A phenylalanine in a loop near the end of the target chain lies cradled between the binder's first two helices. The target is the transcriptional regulator MraZ, from the Terrabacteria group, and the binder is a helical minibinder of 94 residues. All structures and outcomes here are computed predictions, plausible but untested by experiment.

Target sequence: MATLMGEYHHSIDDKGRLIIPAKFREIIGSSFVVTRGLEGCLFVYSQLDWQKVVDQLNTLPFTKKDARNFSRFFLSGAINSEFDKQGRISITSSLKEYAGLTKDCVVIGVGDRLEIWSEDAWQKFFQESQEDFSDIAEHLFDGNLDL

Starting design: MSEEEEKRSRRILRAIEFKFQEEVEALKRGEASPEEVLKVFENALKLAKKEADEEIKFEFLFEIVFFIADVAEINPDNPELVKKLREAFMDFFN

Backbone model:
């Protein structure tokens, strides 16, 4: 199974269209799902990987409010989409607003999905990810409460 | 004040992400015992329950839910571990 990897920078046009690199398009397939992502980005899944997401959401206790809201976050915003002849996706105004997509975007592969970020949000996220979390994780998971 | 709580919560989230990634890779290499995986998961649940800010609660849930999925894919012949992870996670909602 091919793995989505890499980071590519492109601009969204005035009509909300964004070029997706051919390498990603080959893996994602001709029909795919775009939804709200975590941390203010968009998630893009192949149909096969989207089904795995749906299956996991179906394991949650539907009688609990937090589980229902979590499922609604992903499912209610999910849209089936296709690439046009130039390899672009059309992003709805609602999803553009959610992710703050106005001009410069970053498309990244993160294993089983693509993520689409505004450049500004990605740079902020990337700077924060430069912190060494291995030491913090060791302290927290060894039961050390001196934070 | 709410911004400072969110920053702390995000640091904890990233530590959980890092630790889960380590455990998944260790499990793939056959270097993690089921007991270790469960302990790491239970500790992550405690941290998430105590420290998750409402603004990023879904990020915590995403990591927790899909860690169970990752473990299940790696060890399809060990239903007891996955069962224990799911039971612990259901208690998280209570």
């Amino acid at each position: 199974m091919a793995t989505l990897m890499g980071e590519y920078h492109h601009s969204i046009d005035d009509k909300g269209r964004l070029i997706i690199p051919a390498k990603f398009r080959e893996i994602i397939g001709s029909s795919f799902v775009v939804t709200r992502g975590l941390e203010g980005c968009l998630f893009v899944y192949s149909q096969l990987d989207w089904q795995k997401v749906v299956d996991q959401l179906n394991t949650l206790p539907f009688t609990k409010k937090d589980a229902r809201n979590f499922s609604r976050f992903f499912l209610s915003g999910a849209i089936n989409s296709e690439f046009d002849k130039q390899g672009r996706i059309s992003i709805t105004s609602s999803l553009k607003e959610y992710a703050g997509l106005t001009k410069d975007c970053v498309v990244i592969g993160v294993g089983d999905r693509l993520e689409i970020w505004s450049e500004d949000a990605w740079q902020k996220f990337f700077q924060e990810s430069q912190e060494d979390f291995s030491d913090i994780a060791e302290h927290l998971f060894d039961g050390n409460l001196d934070l | 004040m709410s911004e400072e709580e969110e920053k702390r919560s995000r640091r904890i989230l990233r530590a959980i992400e890092f630790k889960f990634q380590e455990e998944v890779e260790a499990l793939k290499r056959g270097e993690a015992s089921p007991e270790e995986v469960l302990k790491v998961f239970e500790n992550a649940l405690k941290l998430a329950k105590k420290e998750a800010d409402e603004e990023i609660k879904f990020e915590f849930l995403f990591e927790i839910v899909f860690f169970i999925a990752d473990v299940a894919e790696i060890n399809p012949d060990n239903p007891e571990l996955v069962k224990k992870l799911r039971e612990a996670f259901m208690d998280f909602f209570n």

That phenylalanine is the target's Phe141. Elsewhere, binder helix 3 faces a hydrophobic patch around the target's Phe70, and helix 4 meets the target between Thr59 and Ala67. Each design is made from the best design so far, and its changes carry forward only where stated.

## Design 1: F58D and L61I

In binder helix 3, Phe58 rests against the target's Asn69, Phe70 and Phe73, and Leu61 also touches Phe70. Where does the F58D, L61I variant stand relative to the starting design in predicted binding?

Result: Far behind. The model finds no reliable bound arrangement. Burying a charged aspartate among aromatic rings is probably costly, but its effect cannot be separated from that of L61I.

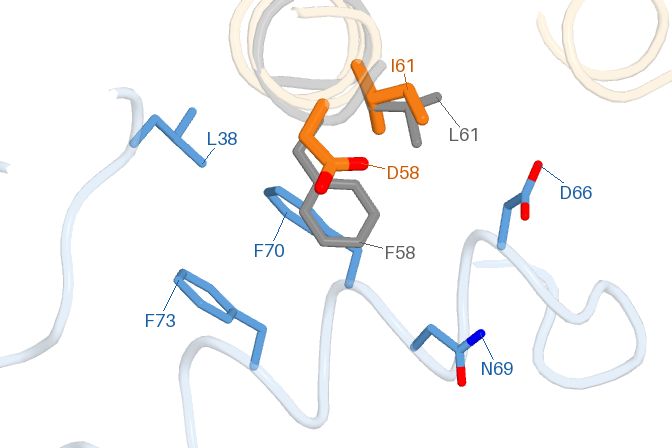
F58D and L61I, with old side chains gray, new ones orange, and the target's Leu38, Asp66, Asn69, Phe70 and Phe73 blue. These views use one predicted model apiece and draw its polar contacts as dashes; only those that persist from model to model count as bonds in the text.

## Design 2: S33T and L45V

Neither the binder's Ser33, in a loop, nor its Leu45, in helix 2, touches the target consistently. Does predicted binding get worse or better with S33T and L45V?

Result: Better, most likely, and both changes carry forward. The new residues make no lasting contact either. In binder helix 1, Arg14 shifts from the target's Phe133 to Ile136, Arg11 loses its salt bridge to target Glu131, and Ala15 leaves target Ala137. These contacts do not explain the gain.

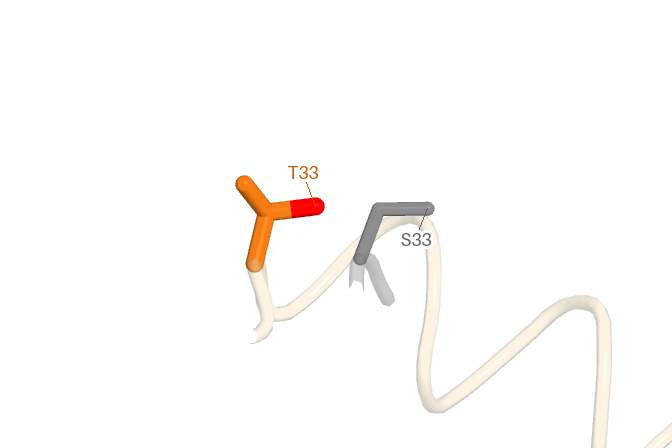
S33T, with no target residue near enough to draw.

## Design 3: F93S

Phe93, in binder helix 4, nestles among the target's Pro61, Lys64, Asp66 and Ala67. Is F93S a predicted upgrade over the best design so far?

Result: No, it is a large predicted downgrade, and the binder's placement becomes uncertain. Small, polar serine probably leaves empty the space that the ring fills.

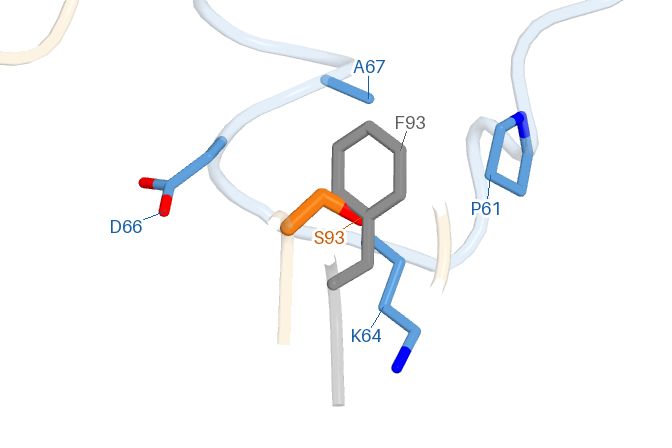
F93S beside the target's Pro61, Lys64, Asp66 and Ala67.

## Design 4: F93W

The binder's Phe93, lying against the target's Pro61, Lys64, Asp66 and Ala67, now becomes tryptophan. Where does F93W stand against the best design so far?

Result: Far behind in predicted binding, again with no dependable complex. Since both a smaller residue and a larger aromatic one fare badly, this niche seems to need a close match in size and shape.

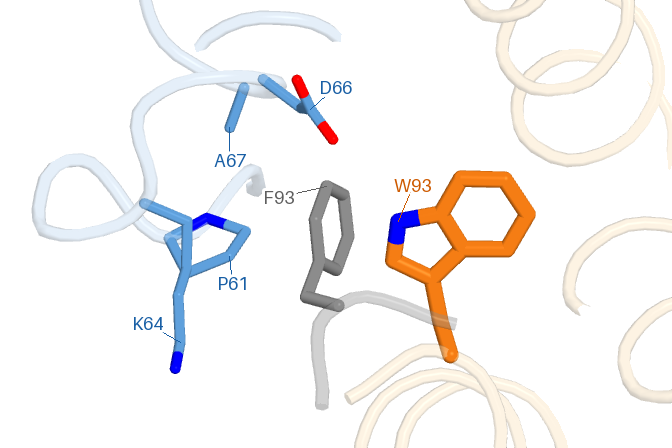
F93W laid onto the earlier design's pose, with the target's Pro61, Lys64, Asp66 and Ala67.

## Design 5: A15V

In the best design so far, Ala15 of binder helix 1 touches the target's Leu140. Is binding expected to get worse or better with A15V?

Result: Most likely neither. Valine touches the target's Ile136 instead, apparently trading one hydrophobic contact for another of similar worth. Alanine stays.

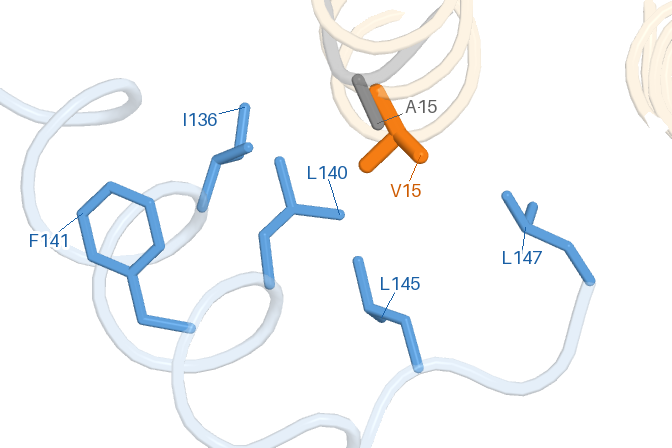
A15V with the target's Ile136, Leu140, Phe141, Leu145 and Leu147.

## Design 6: L47V

Leu47, in binder helix 2, only grazes the target's last residue, Leu147. Is L47V an upgrade for modelled binding?

Result: No, it is predicted to be a sideways move, so leucine stays. Valine has no consistent target contact, and the binder's Phe62 loses touch with target Arg113. The original contact is probably too marginal to be missed.

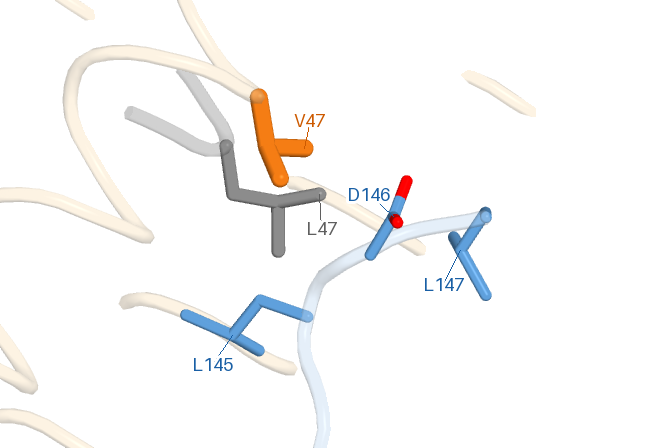
L47V near the target's Leu145, Asp146 and Leu147.

## Design 7: F62L

Phe62, in binder helix 3, sits among the target's Leu38, Phe43, Phe70, Phe74 and Arg113. Where does F62L stand relative to the best design so far?

Result: Far behind in computed binding, with no trustworthy placement on the target. Leucine is still hydrophobic, but it probably cannot fill this aromatic pocket as a broad, flat ring does.

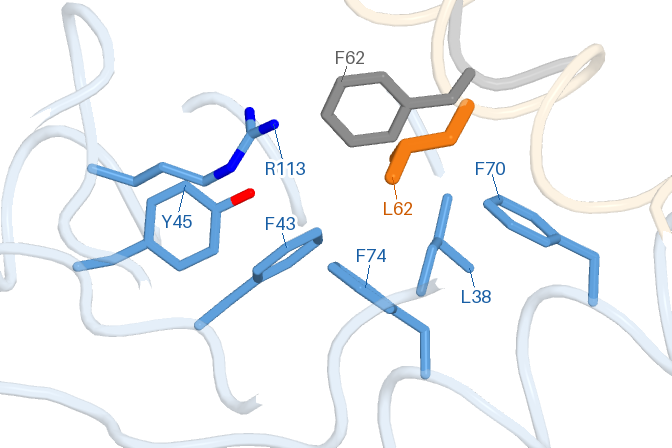
F62L among the target's Leu38, Phe43, Tyr45, Phe70, Phe74 and Arg113.

## Design 8: F66K

One turn further along binder helix 3, Phe66 leans on the target's Val53 and Gln56. Does F66K make predicted binding worse or better?

Result: Most likely neither, and phenylalanine stays. Lysine forms no lasting target contact, which suggests that the ring's packing here is dispensable.

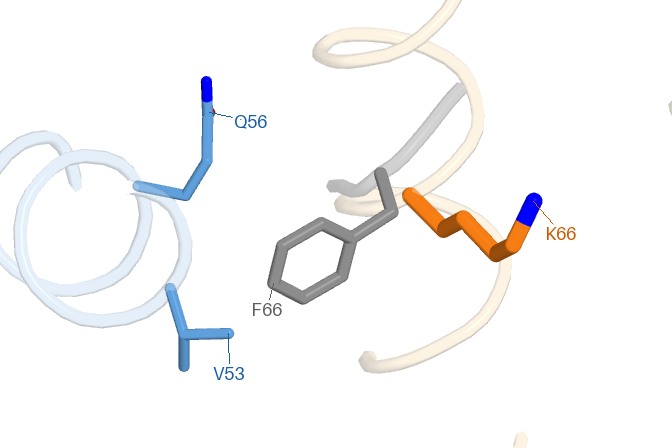
F66K beside the target's Val53 and Gln56.

## Design 9: V40T

Val40, in binder helix 2, has no consistent target contact in the best design so far. Is V40T an upgrade?

Result: Yes, it is a predicted upgrade, and it carries forward. Thr40 rests against the target's Phe141. The binder's Arg10 and Arg11 regain salt bridges to target Glu39 and Glu131, respectively. Arg11 also meets target Phe133, while binder Arg14 leaves target Ile136. Threonine is about valine's size, so the gain may reflect a subtle reseating of the helices.

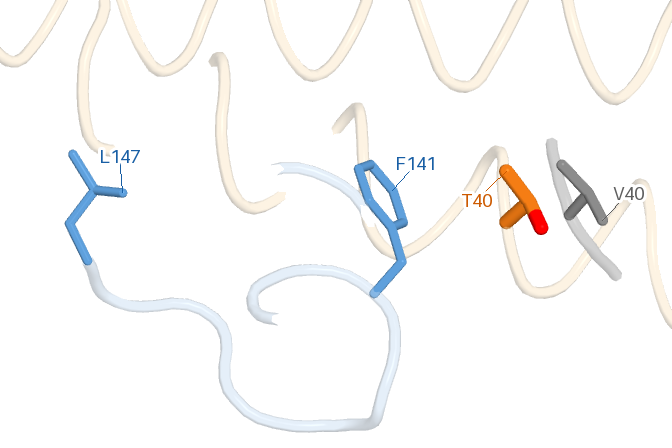
V40T with the target's Phe141 and Leu147.

## Design 10: F66H

The binder's Phe66, still against the target's Val53 and Gln56, becomes histidine. Where does F66H stand against the best design so far?

Result: Behind it in predicted binding. Histidine just brushes the target's Asp112, and binder Arg10 loses its salt bridge to target Glu39. Lysine gives up the same ring contacts without penalty in design 8, so lost packing alone does not explain this decline.

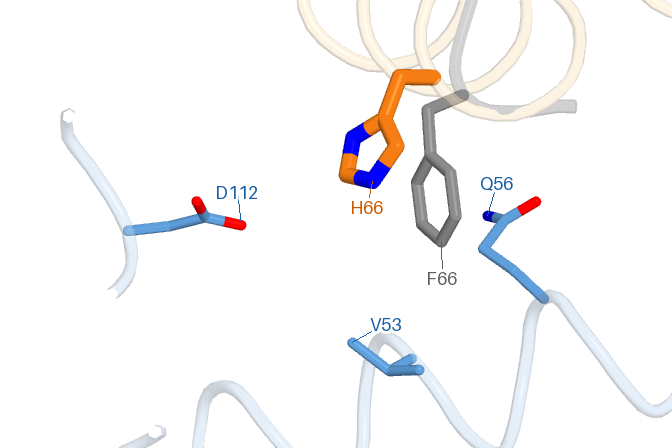
F66H with the target's Val53, Gln56 and Asp112.

## Design 11: A69R and E73L

In binder helix 3, Ala69 touches the target's Gln56, and Glu73 forms a salt bridge with the target's Lys52. Does modelled binding get worse or better with A69R and E73L?

Result: Much worse, most likely. Arg69 keeps the Gln56 contact and pairs with target Asp112, but Leu73 has no steady partner. Binder Arg10 also parts from target Glu39, and binder Val65 from Gln56. The bulky arginine may disturb nearby packing, though neither change can be blamed alone.

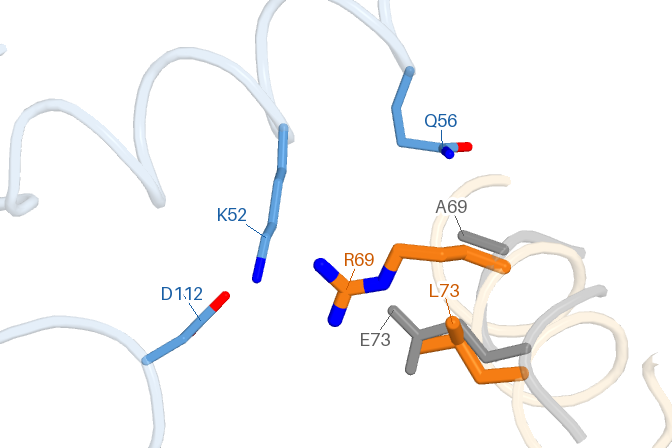
A69R and E73L with the target's Lys52, Gln56 and Asp112.

## Design 12: K46E and F62L

Lys46, in binder helix 2, skims the target's Leu145, while binder Phe62 occupies the target pocket lined by Phe43, Phe70 and Phe74. Is K46E with F62L an upgrade?

Result: No, it is a large predicted downgrade, with no convincing complex. F62L alone does the same in design 7, so it probably suffices here, leaving the effect of K46E unknown.

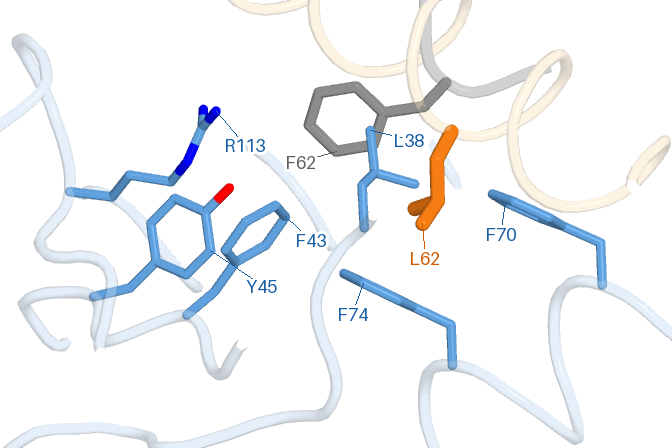
F62L with the target's Leu38, Phe43, Tyr45, Phe70, Phe74 and Arg113.

## Design 13: L61V

Leu61, in binder helix 3, lies against the target's Phe70. Where does L61V stand relative to the best design so far?

Result: Far behind in predicted binding. Valine still reaches Phe70, but the binder's Arg10, Asn43 and Leu47 lose the target's Glu39, Leu145 and Phe141, respectively. A side chain branched next to the backbone suits a helix less well and may shift the binder's seating. Isoleucine in design 1 shares that branching.

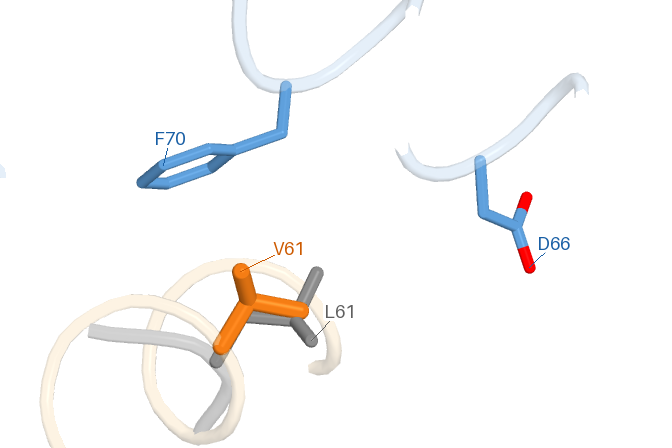
L61V beside the target's Asp66 and Phe70.

## Design 14: R86Q

Arg86, in binder helix 4, lies against the target's Thr59 and hydrogen-bonds to it. Is binding expected to get worse or better with R86Q?

Result: Much worse, most likely. Glutamine keeps no regular target contact, and binder Arg10 loses target Glu39. Although glutamine can form hydrogen bonds, it probably lacks the reach needed here.

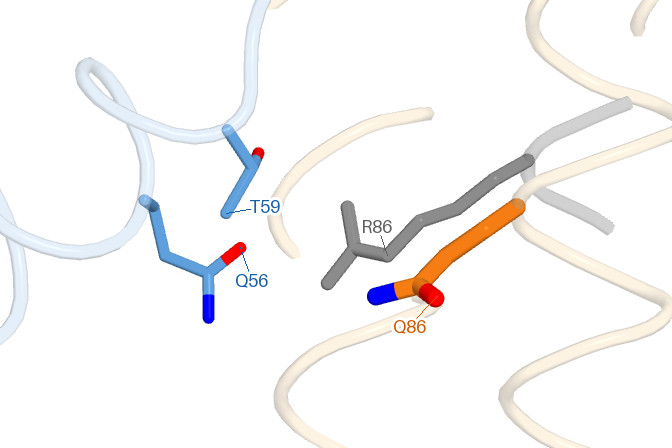
R86Q near the target's Gln56 and Thr59.

## Design 15: K46R and E73D

The binder's Lys46 lightly touches target Leu145, and its Glu73 pairs with target Lys52. Are K46R and E73D, which both preserve charge, an upgrade together?

Result: No, they are a predicted downgrade. Arg46 only grazes the target's Leu145 and Asp146, and Asp73 loses the salt bridge. Aspartate may be too short, but the two changes are not tested separately.

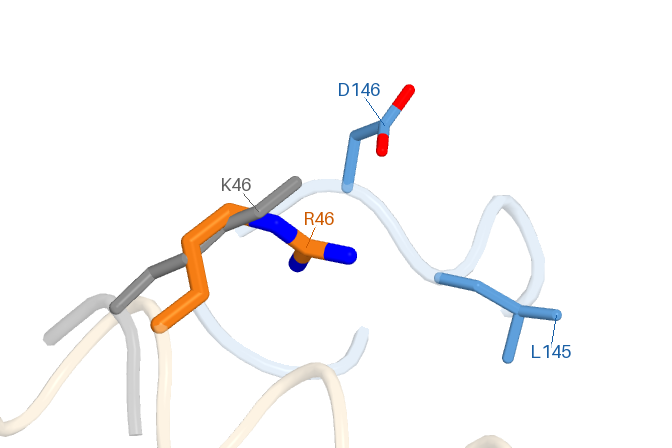
K46R near the target's Leu145 and Asp146.

## Design 16: V65L

Val65, in binder helix 3, touches the target's Gln56. Where does V65L stand against the best design so far?

Result: Ahead in predicted binding, and the change is kept. Leucine reaches the target's Leu60 as well as Gln56. Binder Arg86 gains a hydrogen bond to Gln56, and binder Phe93 also meets Leu60. The longer side chain probably fills spare room. The gain comes although binder Arg10 and Glu73 lose their salt bridges to target Glu39 and Lys52, suggesting that neither bridge is essential.

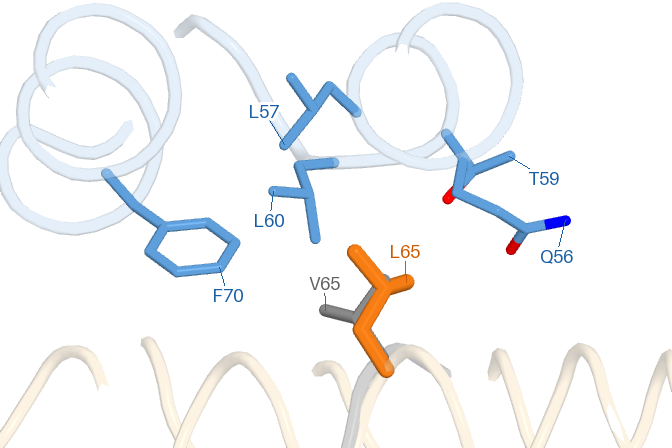
V65L with the target's Gln56, Leu57, Thr59, Leu60 and Phe70.

## The best design overall

Design 16 combines S33T, V40T, L45V and V65L. It is predicted to bind far better than the starting design, with a confidently modelled interface.

Final sequence: MSEEEEKRSRRILRAIEFKFQEEVEALKRGEATPEEVLKTFENAVKLAKKEADEEIKFEFLFEILFFIADVAEINPDNPELVKKLREAFMDFFN

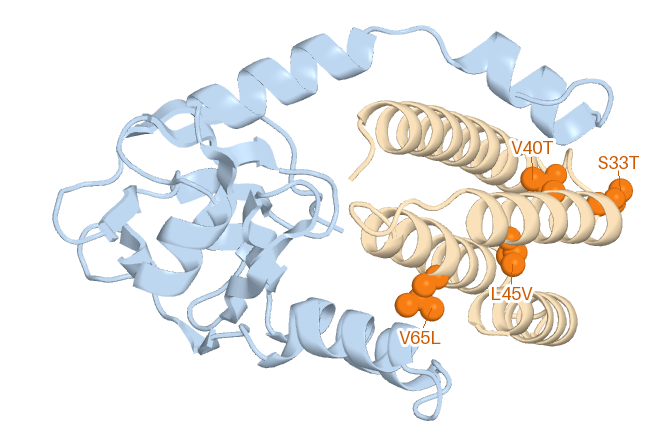
The final complex, with the target pale blue, the binder pale orange, and side chains that differ from the start as orange spheres.

## What MraZ wants from a binder

The predictions favor closely fitted hydrophobic side chains on binder helices 3 and 4: phenylalanine at 62 for the target's aromatic pocket, phenylalanine at 93 beside target Pro61, and leucines at 61 and 65 against target Phe70 and Leu60. The binder's Phe58 probably belongs with them, though it is never changed alone. Around this core, they favor a long arginine at binder position 86 to reach target Thr59, threonine at 40 beside target Phe141, and the binder's Thr33 and Val45 as a pair.

The predictions disfavor resizing binder Phe93, shrinking Phe62 or Arg86, and placing valine at 61 or histidine at 66. Both paired changes that replace binder Glu73 also fall behind. Valine at binder position 15 or 47 and lysine at 66 make little difference. Overall, a snug fit appears a better guide to predicted binding than any single salt bridge.